Interviewer: The target is a DUF3240 domain-containing protein from Pseudomonadota: MDKSTFDKCSFSLVCATDIEEKLLDTLLLNFGDEVFFSLPTFSHGTAGGLLNPLEQVLGRSRSVYVQILLTKAESESLQQLLHADFAGTGIRYWVSPISLEGELA

The starting nanobody, numbered sequentially along its chain, is: EVQLVESGGGVVQPGGSLRLSCAASGFTVSTSAMYWYRQAAGIERELIASILKAETLVYVDSVKGRFTISRDNSENTMYLQMNSLRAEDTGLYYCATNGRGGGLSYGVWGQGTLVTVSS

Predicted complex (target, then binder):
Amino acid sequence: MDKSTFDKCSFSLVCATDIEEKLLDTLLLNFGDEVFFSLPTFSHGTAGGLLNPLEQVLGRSRSVYVQILLTKAESESLQQLLHADFAGTGIRYWVSPISLEGELA
Amino acid sequence: EVQLVESGGGVVQPGGSLRLSCAASGFTVSTSAMYWYRQAAGIERELIASILKAETLVYVDSVKGRFTISRDNSENTMYLQMNSLRAEDTGLYYCATNGRGGGLSYGVWGQGTLVTVSS
Repeated sequence: MDKSTFDKCSFSLVCATDIEEKLLDTLLLNFGDEVFFSLPTFSHGTAGGLLNPLEQVLGRSRSVYVQILLTKAESESLQQLLHADFAGTGIRYWVSPISLEGELA
Repeated sequence: EVQLVESGGGVVQPGGSLRLSCAASGFTVSTSAMYWYRQAAGIERELIASILKAETLVYVDSVKGRFTISRDNSENTMYLQMNSLRAEDTGLYYCATNGRGGGLSYGVWGQGTLVTVSS
């Protein structure tokens, strides 16, 4: 039995602002009982094609950082969903293990 | 208590079809993400298909176009229709879902159903 399949992890994403609403809607619809956040930020060194003329001059792009706690199974599903529905958008993501999570209900 | 029971496995020739069932009890299938995994001998269990809460269907490339995940809320059952089966599809097939209790997530697995693709 794969003991890690349902352990929680932190799924982090950085996306362009123009796809933020689509991304957040997708997360809410499919993983809405998980806690997640979005934070406006700037990306540096981000791939071209997503930079408007002002961003090209400044060498940075407006971005949104999103973090959601997911099980490994949910993370794998989200990875496949991102590749299917968000191809070419320049989303960068990474997954980090967490040692503990809880909720004070 | 949450339980999952797979059925529908068997022996089939290459190019054949099987339909797997995952009967659920203790929760409503329409309210949870549910998953199909498979495990070949000597290999780690791999996720192959998901049906998410919004009925979003997700597949790995190796089964896309050949396998279809679905669920029937009236029977509280998830299905995996497997067409154009290949020898490399041989393995134990499990369904799974997340459980919640005491602020923790945990996995709920079925016992598995064996699929053998051989001539």

Designer: Every structure here is predicted, and every effect reflects a computed interface score rather than a measurement.

Interviewer: The first step is Y106K, in the binder's CDR3. What happens?

Designer: It is predicted to be neutral, so the starting design remains the template, the design we build on. The tyrosine only grazes target F6, and the lysine finds no lasting partner.

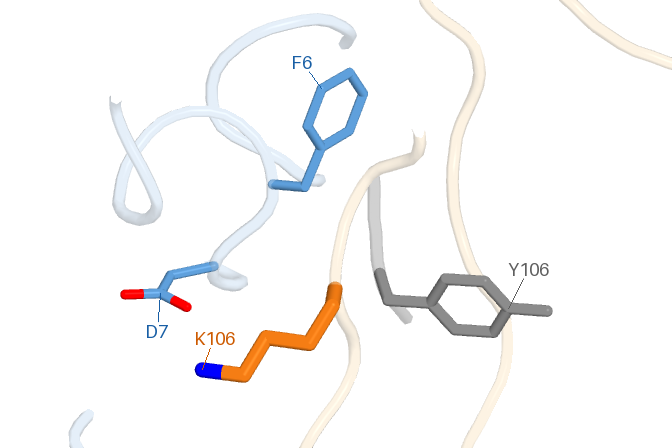
Y106K is shown near target F6 and D7, with the old side chain gray, the new one orange and target residues blue. Throughout, dashed lines are the polar contacts of just the one model drawn; the text goes by what most predictions agree on, which may be fewer bonds.

Interviewer: And Y106F at the same position?

Designer: That ranks higher and becomes the template. The ring now brushes target T71 instead of F6. Binder Y37 and L47 gain packing against target E76 and S77, while binder R100 hydrogen-bonds to the backbone of target D33 and leaves the like charge of target K8. The benefit may therefore be indirect.

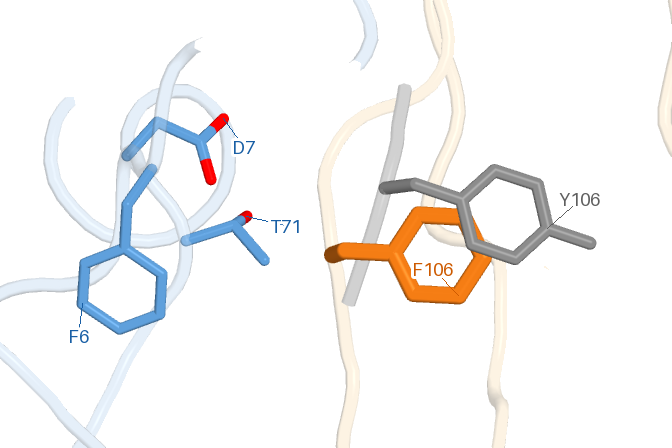
Y106F is shown with target F6, D7 and T71.

Interviewer: What does Y35K do in CDR1?

Designer: Computed binding goes down sharply, and Y35 stays. Its ring lies against target A73, E74 and S77, a helical surface that a flexible, charged lysine may cover poorly. The variant cannot be placed reliably, so its contacts are unknown.

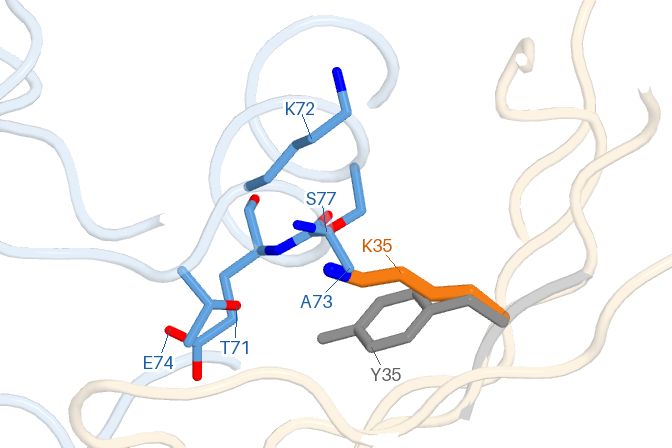
Y35K is laid onto the earlier design's pose beside target A73, E74 and S77.

Interviewer: How about E55G in CDR2 together with G107T in CDR3?

Designer: The pair is far superior by the score, and both enter the template. Position 55 has no stable target contact either way. G107 hardly reaches target T71, whereas threonine hydrogen-bonds to target D7, and binder F106 settles against target S4. That new bond is a plausible contributor, but the two substitutions are not separated.

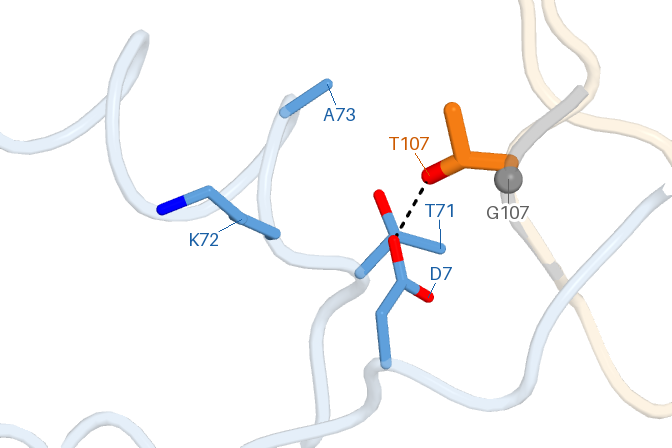
G107T is shown with target D7, T71, K72 and A73.

Interviewer: What follows from L52Y in CDR2?

Designer: It ranks far lower. Leucine rests on target N30; tyrosine keeps that contact, reaches target F31 and hydrogen-bonds to target S77. However, binder K53 stops packing against target D33. The larger ring may displace its neighbour, though the added contacts make so large a drop hard to explain.

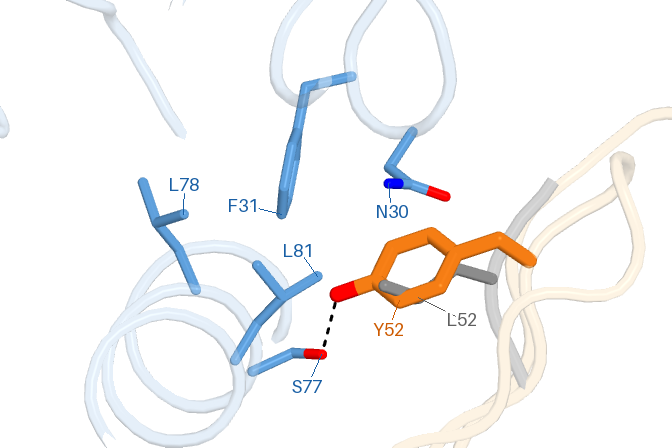
L52Y is shown among target N30, F31, S77, L78 and L81.

Interviewer: Suppose Y35D is combined with S105K in CDR3?

Designer: This is predicted to be strongly deleterious. Aspartate only skims target A73 and S77, losing the ring's packing. Lysine trades serine's hydrogen bonds to target K8 and E34 for salt bridges with target D33, E34 and E74, and binder T56 loses its bond to target N30. Either substitution could be responsible.

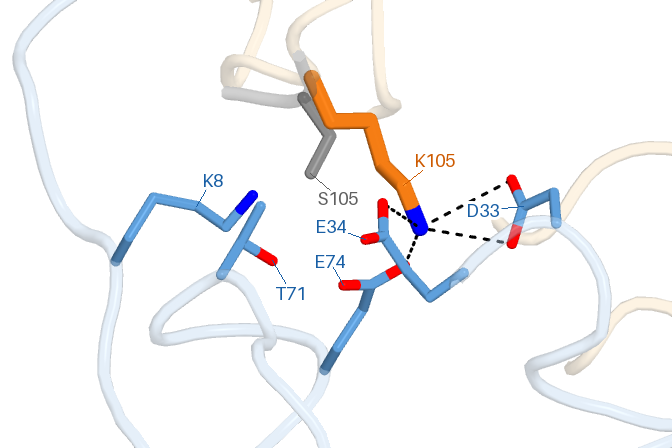
S105K is shown with target K8, D33, E34, T71 and E74.

Interviewer: And S105T with T107I?

Designer: Computed binding falls a long way. T105 keeps the hydrogen bond to target E34 and leans on target T71, but loses the bond to target K8. I107 touches target D7 without a hydroxyl to offer it. The lost polar contacts may both matter, but this step cannot divide the cost.

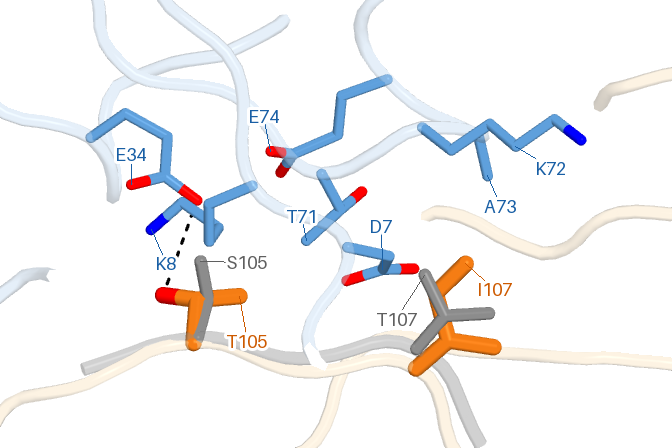
S105T and T107I are shown with target D7, K8, E34 and T71.

Interviewer: What if F106Y puts the tyrosine back?

Designer: The rank is essentially unchanged, and the template keeps F106. Packing against target S4 gives way to glancing contacts with target T5, D7 and T71. Phenylalanine's earlier advantage apparently depends on the surrounding sequence.

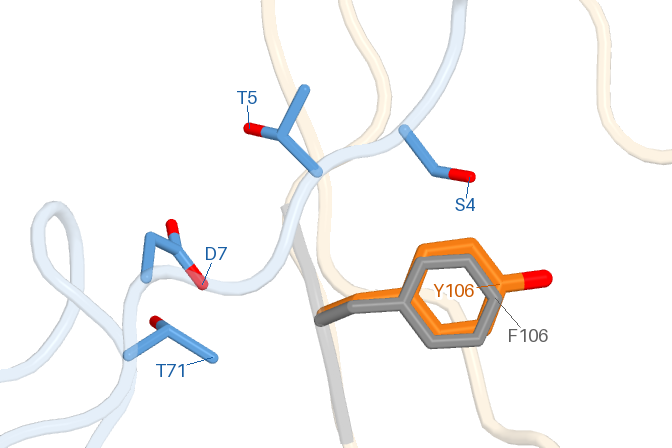
F106Y is shown beside target S4, T5, D7 and T71.

Interviewer: How do N98K and S105Y fare together in CDR3?

Designer: They are inferior by the score. N98 hydrogen-bonds to target T71 and E74, while lysine forms salt bridges with target D33, E34 and E74. Y105 lies against target E34 without serine's hydrogen bonds. Binder K53 and R100 also lose contacts with target D33, so the new charge pairs come at a price.

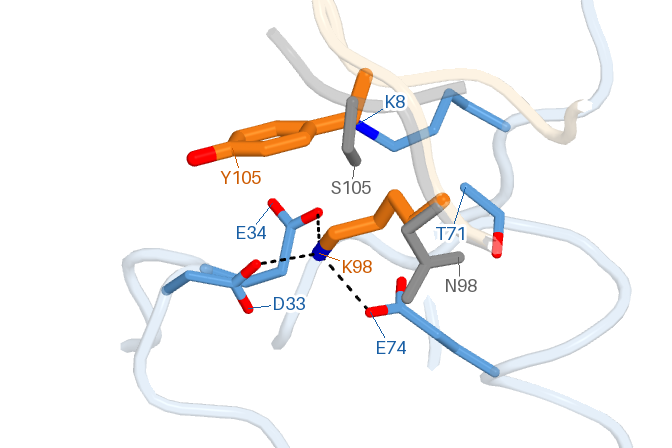
N98K and S105Y are shown with target K8, D33, E34, T71 and E74.

Interviewer: What about S105Y alone?

Designer: It ranks far below the template. Tyrosine presses against target K8, E34 and E74 and hydrogen-bonds to D33 and E74, replacing serine's bonds to K8 and E34. I infer that this charged patch suits a small hydroxyl side chain. The milder drop in the previous step suggests that N98K partly offsets the tyrosine.

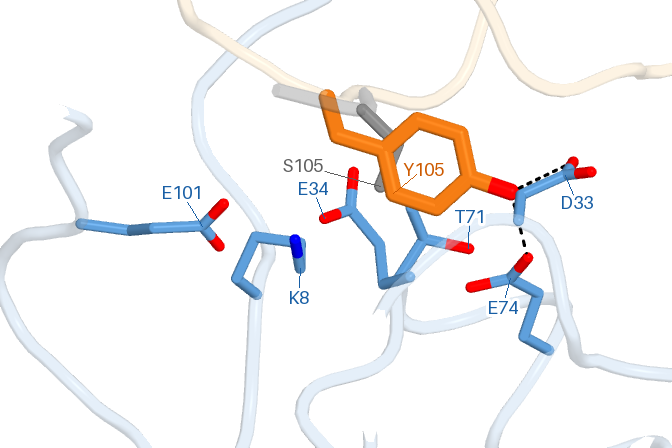
S105Y is shown with target K8, D33, E34 and E74.

Interviewer: Where does F106Q land?

Designer: Lower than the template by the score. Glutamine brushes target S4 through D7 and T71 without the ring's firmer contact on S4, and binder R100 loses its bond to the backbone of target D33. An aromatic ring may help seat this loop, although lysine matches tyrosine in the starting design.

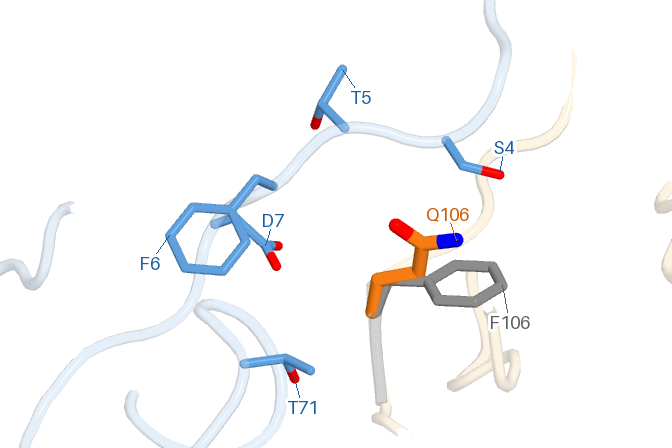
F106Q is shown near target S4, T5, F6, D7 and T71.

Interviewer: And T56Y in CDR2, paired with S105Y?

Designer: Computed binding goes down steeply. Y56 gives up threonine's hydrogen bond to target N30 and lies against target L81 and D85. Y105 again sits among target K8, E34 and E74. Since S105Y alone causes a large drop, this says little about T56Y itself.

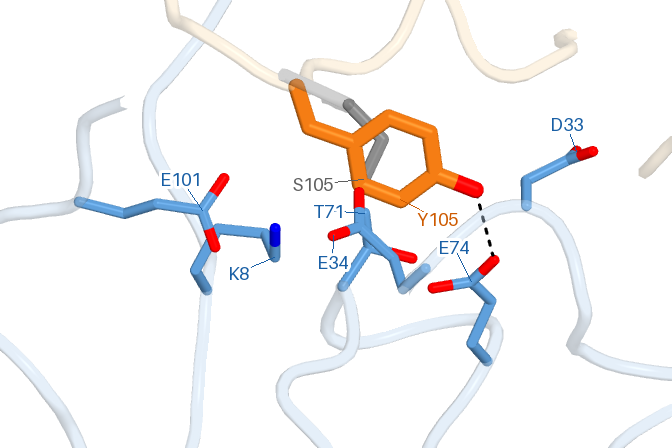
S105Y is shown with target K8, E34, T71 and E74.

Interviewer: What is the effect of G101R in CDR3?

Designer: It is predicted to be beneficial and joins the template. Neither glycine nor arginine holds a contact with the target, but the backbone of binder G103 gains a hydrogen bond to target E103, while binder Y37 loses packing on target E76. Arginine may restrict the loop or complement the acidic surface; the contacts do not settle which.

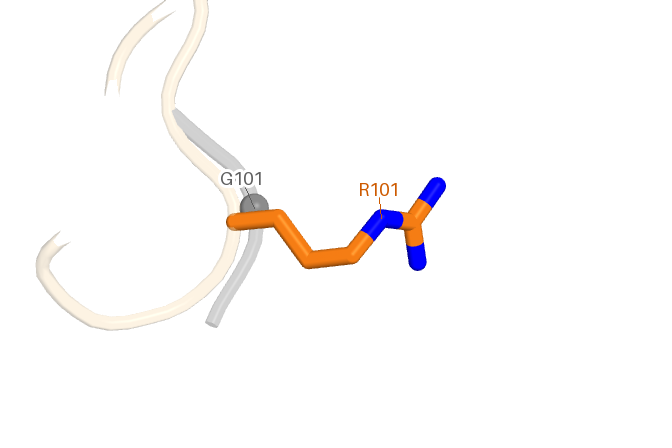
G101R is shown with no target residue close enough to be drawn.

Interviewer: How does N98S compare?

Designer: It ranks lower. Asparagine hydrogen-bonds to target T71 and E74 and also nestles against E74. Serine keeps only the bond to E74, probably because it is too short to span the site.

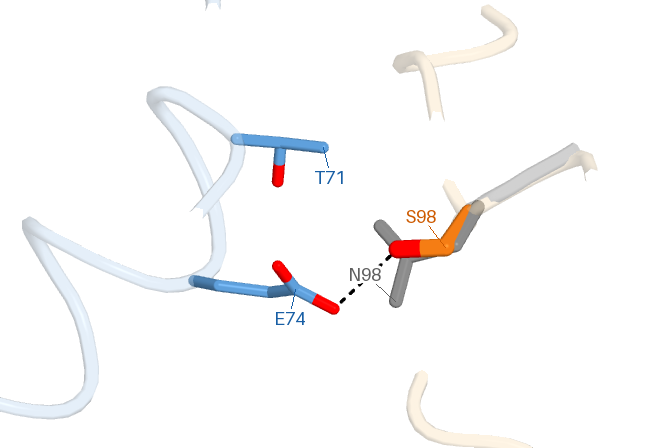
N98S is shown with target T71 and E74.

Interviewer: And G102P in the binder's CDR3?

Designer: That substitution is predicted to be deleterious. Glycine lightly touches target E103, and proline has no persistent contact. Binder L104 shifts from target G102 and E103 to target F6, which suggests that proline's constrained backbone redirects the loop.

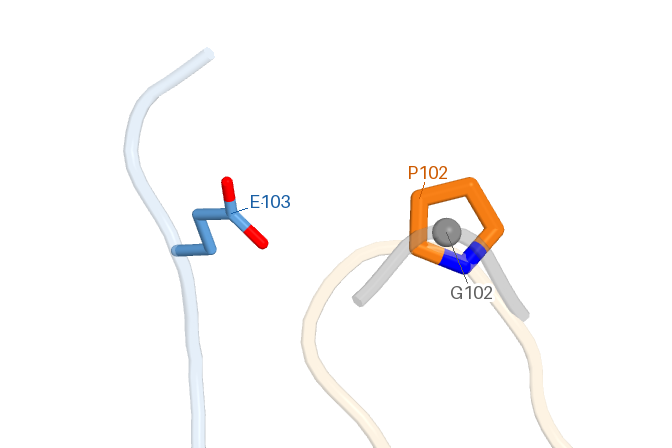
Binder G102P is shown beside target E103.

Interviewer: What happens with Y35I and L52K together?

Designer: The variant is far inferior by the score. In the template, Y35 covers target A73 and L52 meets target N30. With both replaced, the prediction gives no dependable arrangement, so I cannot describe new contacts or single out either substitution.

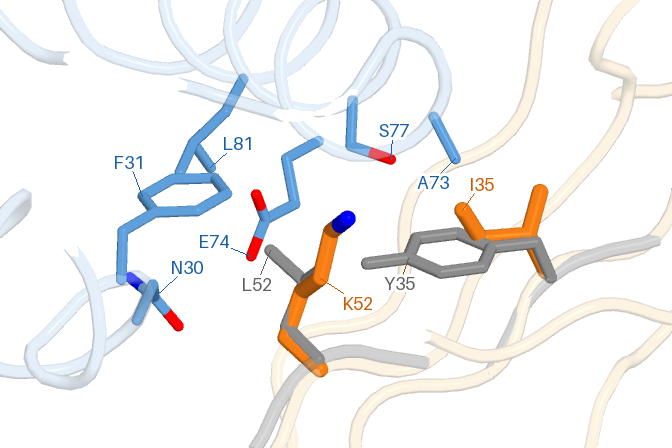
Y35I and L52K are laid onto the earlier design's pose near target N30, F31, A73 and S77.

Interviewer: What about T107I by itself?

Designer: Computed binding goes down. Threonine hydrogen-bonds to target D7 and pairs backbone to backbone with target T5; isoleucine rests on target A73 instead. Binder F106 also leaves target S4, and binder W109 loses its backbone bond to target K3. The hydroxyl seems to help align this stretch with the target's N-terminal segment.

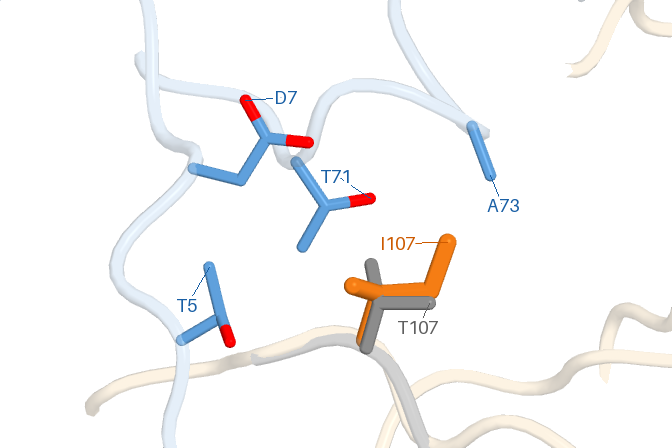
T107I is shown with target T5, D7, T71 and A73.

Interviewer: Which design comes out best overall?

Designer: The one carrying E55G, G101R, Y106F and G107T. It ranks far higher than the start and has a confidently predicted interface: EVQLVESGGGVVQPGGSLRLSCAASGFTVSTSAMYWYRQAAGIERELIASILKAGTLVYVDSVKGRFTISRDNSENTMYLQMNSLRAEDTGLYYCATNGRRGGLSFTVWGQGTLVTVSS

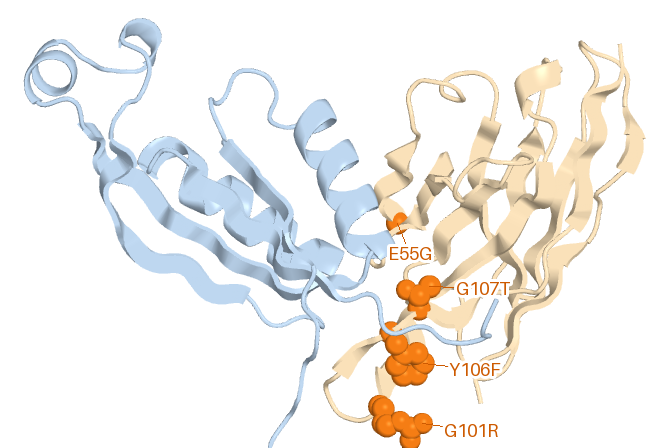
The whole final complex is shown with the target pale blue, the binder pale orange and side chains that differ from the start as orange spheres.

Interviewer: So what does this target want from a binder?

Designer: The predictions favor compact hydrogen-bonding side chains in CDR3: asparagine at 98 for target T71 and E74, serine at 105 for target K8 and E34, and threonine at 107 for target D7. Around them, they favor arginine at 101, flexible glycine at 102 and an aromatic ring at 106.

Against the target's helices, they prefer tyrosine at 35 on target A73 and the moderately sized leucine at 52 on target N30. Binder K53 and R100 supply salt bridges to target D33 and E34, and binder Y37, S50 and T56 hydrogen-bond to target E76, S77 and N30, though no step isolates these positions.

The predictions argue against removing the ring at 35, adding bulk at 52 or 105, shortening 98, or placing proline at 102, glutamine at 106 or isoleucine at 107. Variants that add lysine salt bridges while giving up existing hydrogen bonds also rank lower, so fit appears to matter more here than extra charge pairing.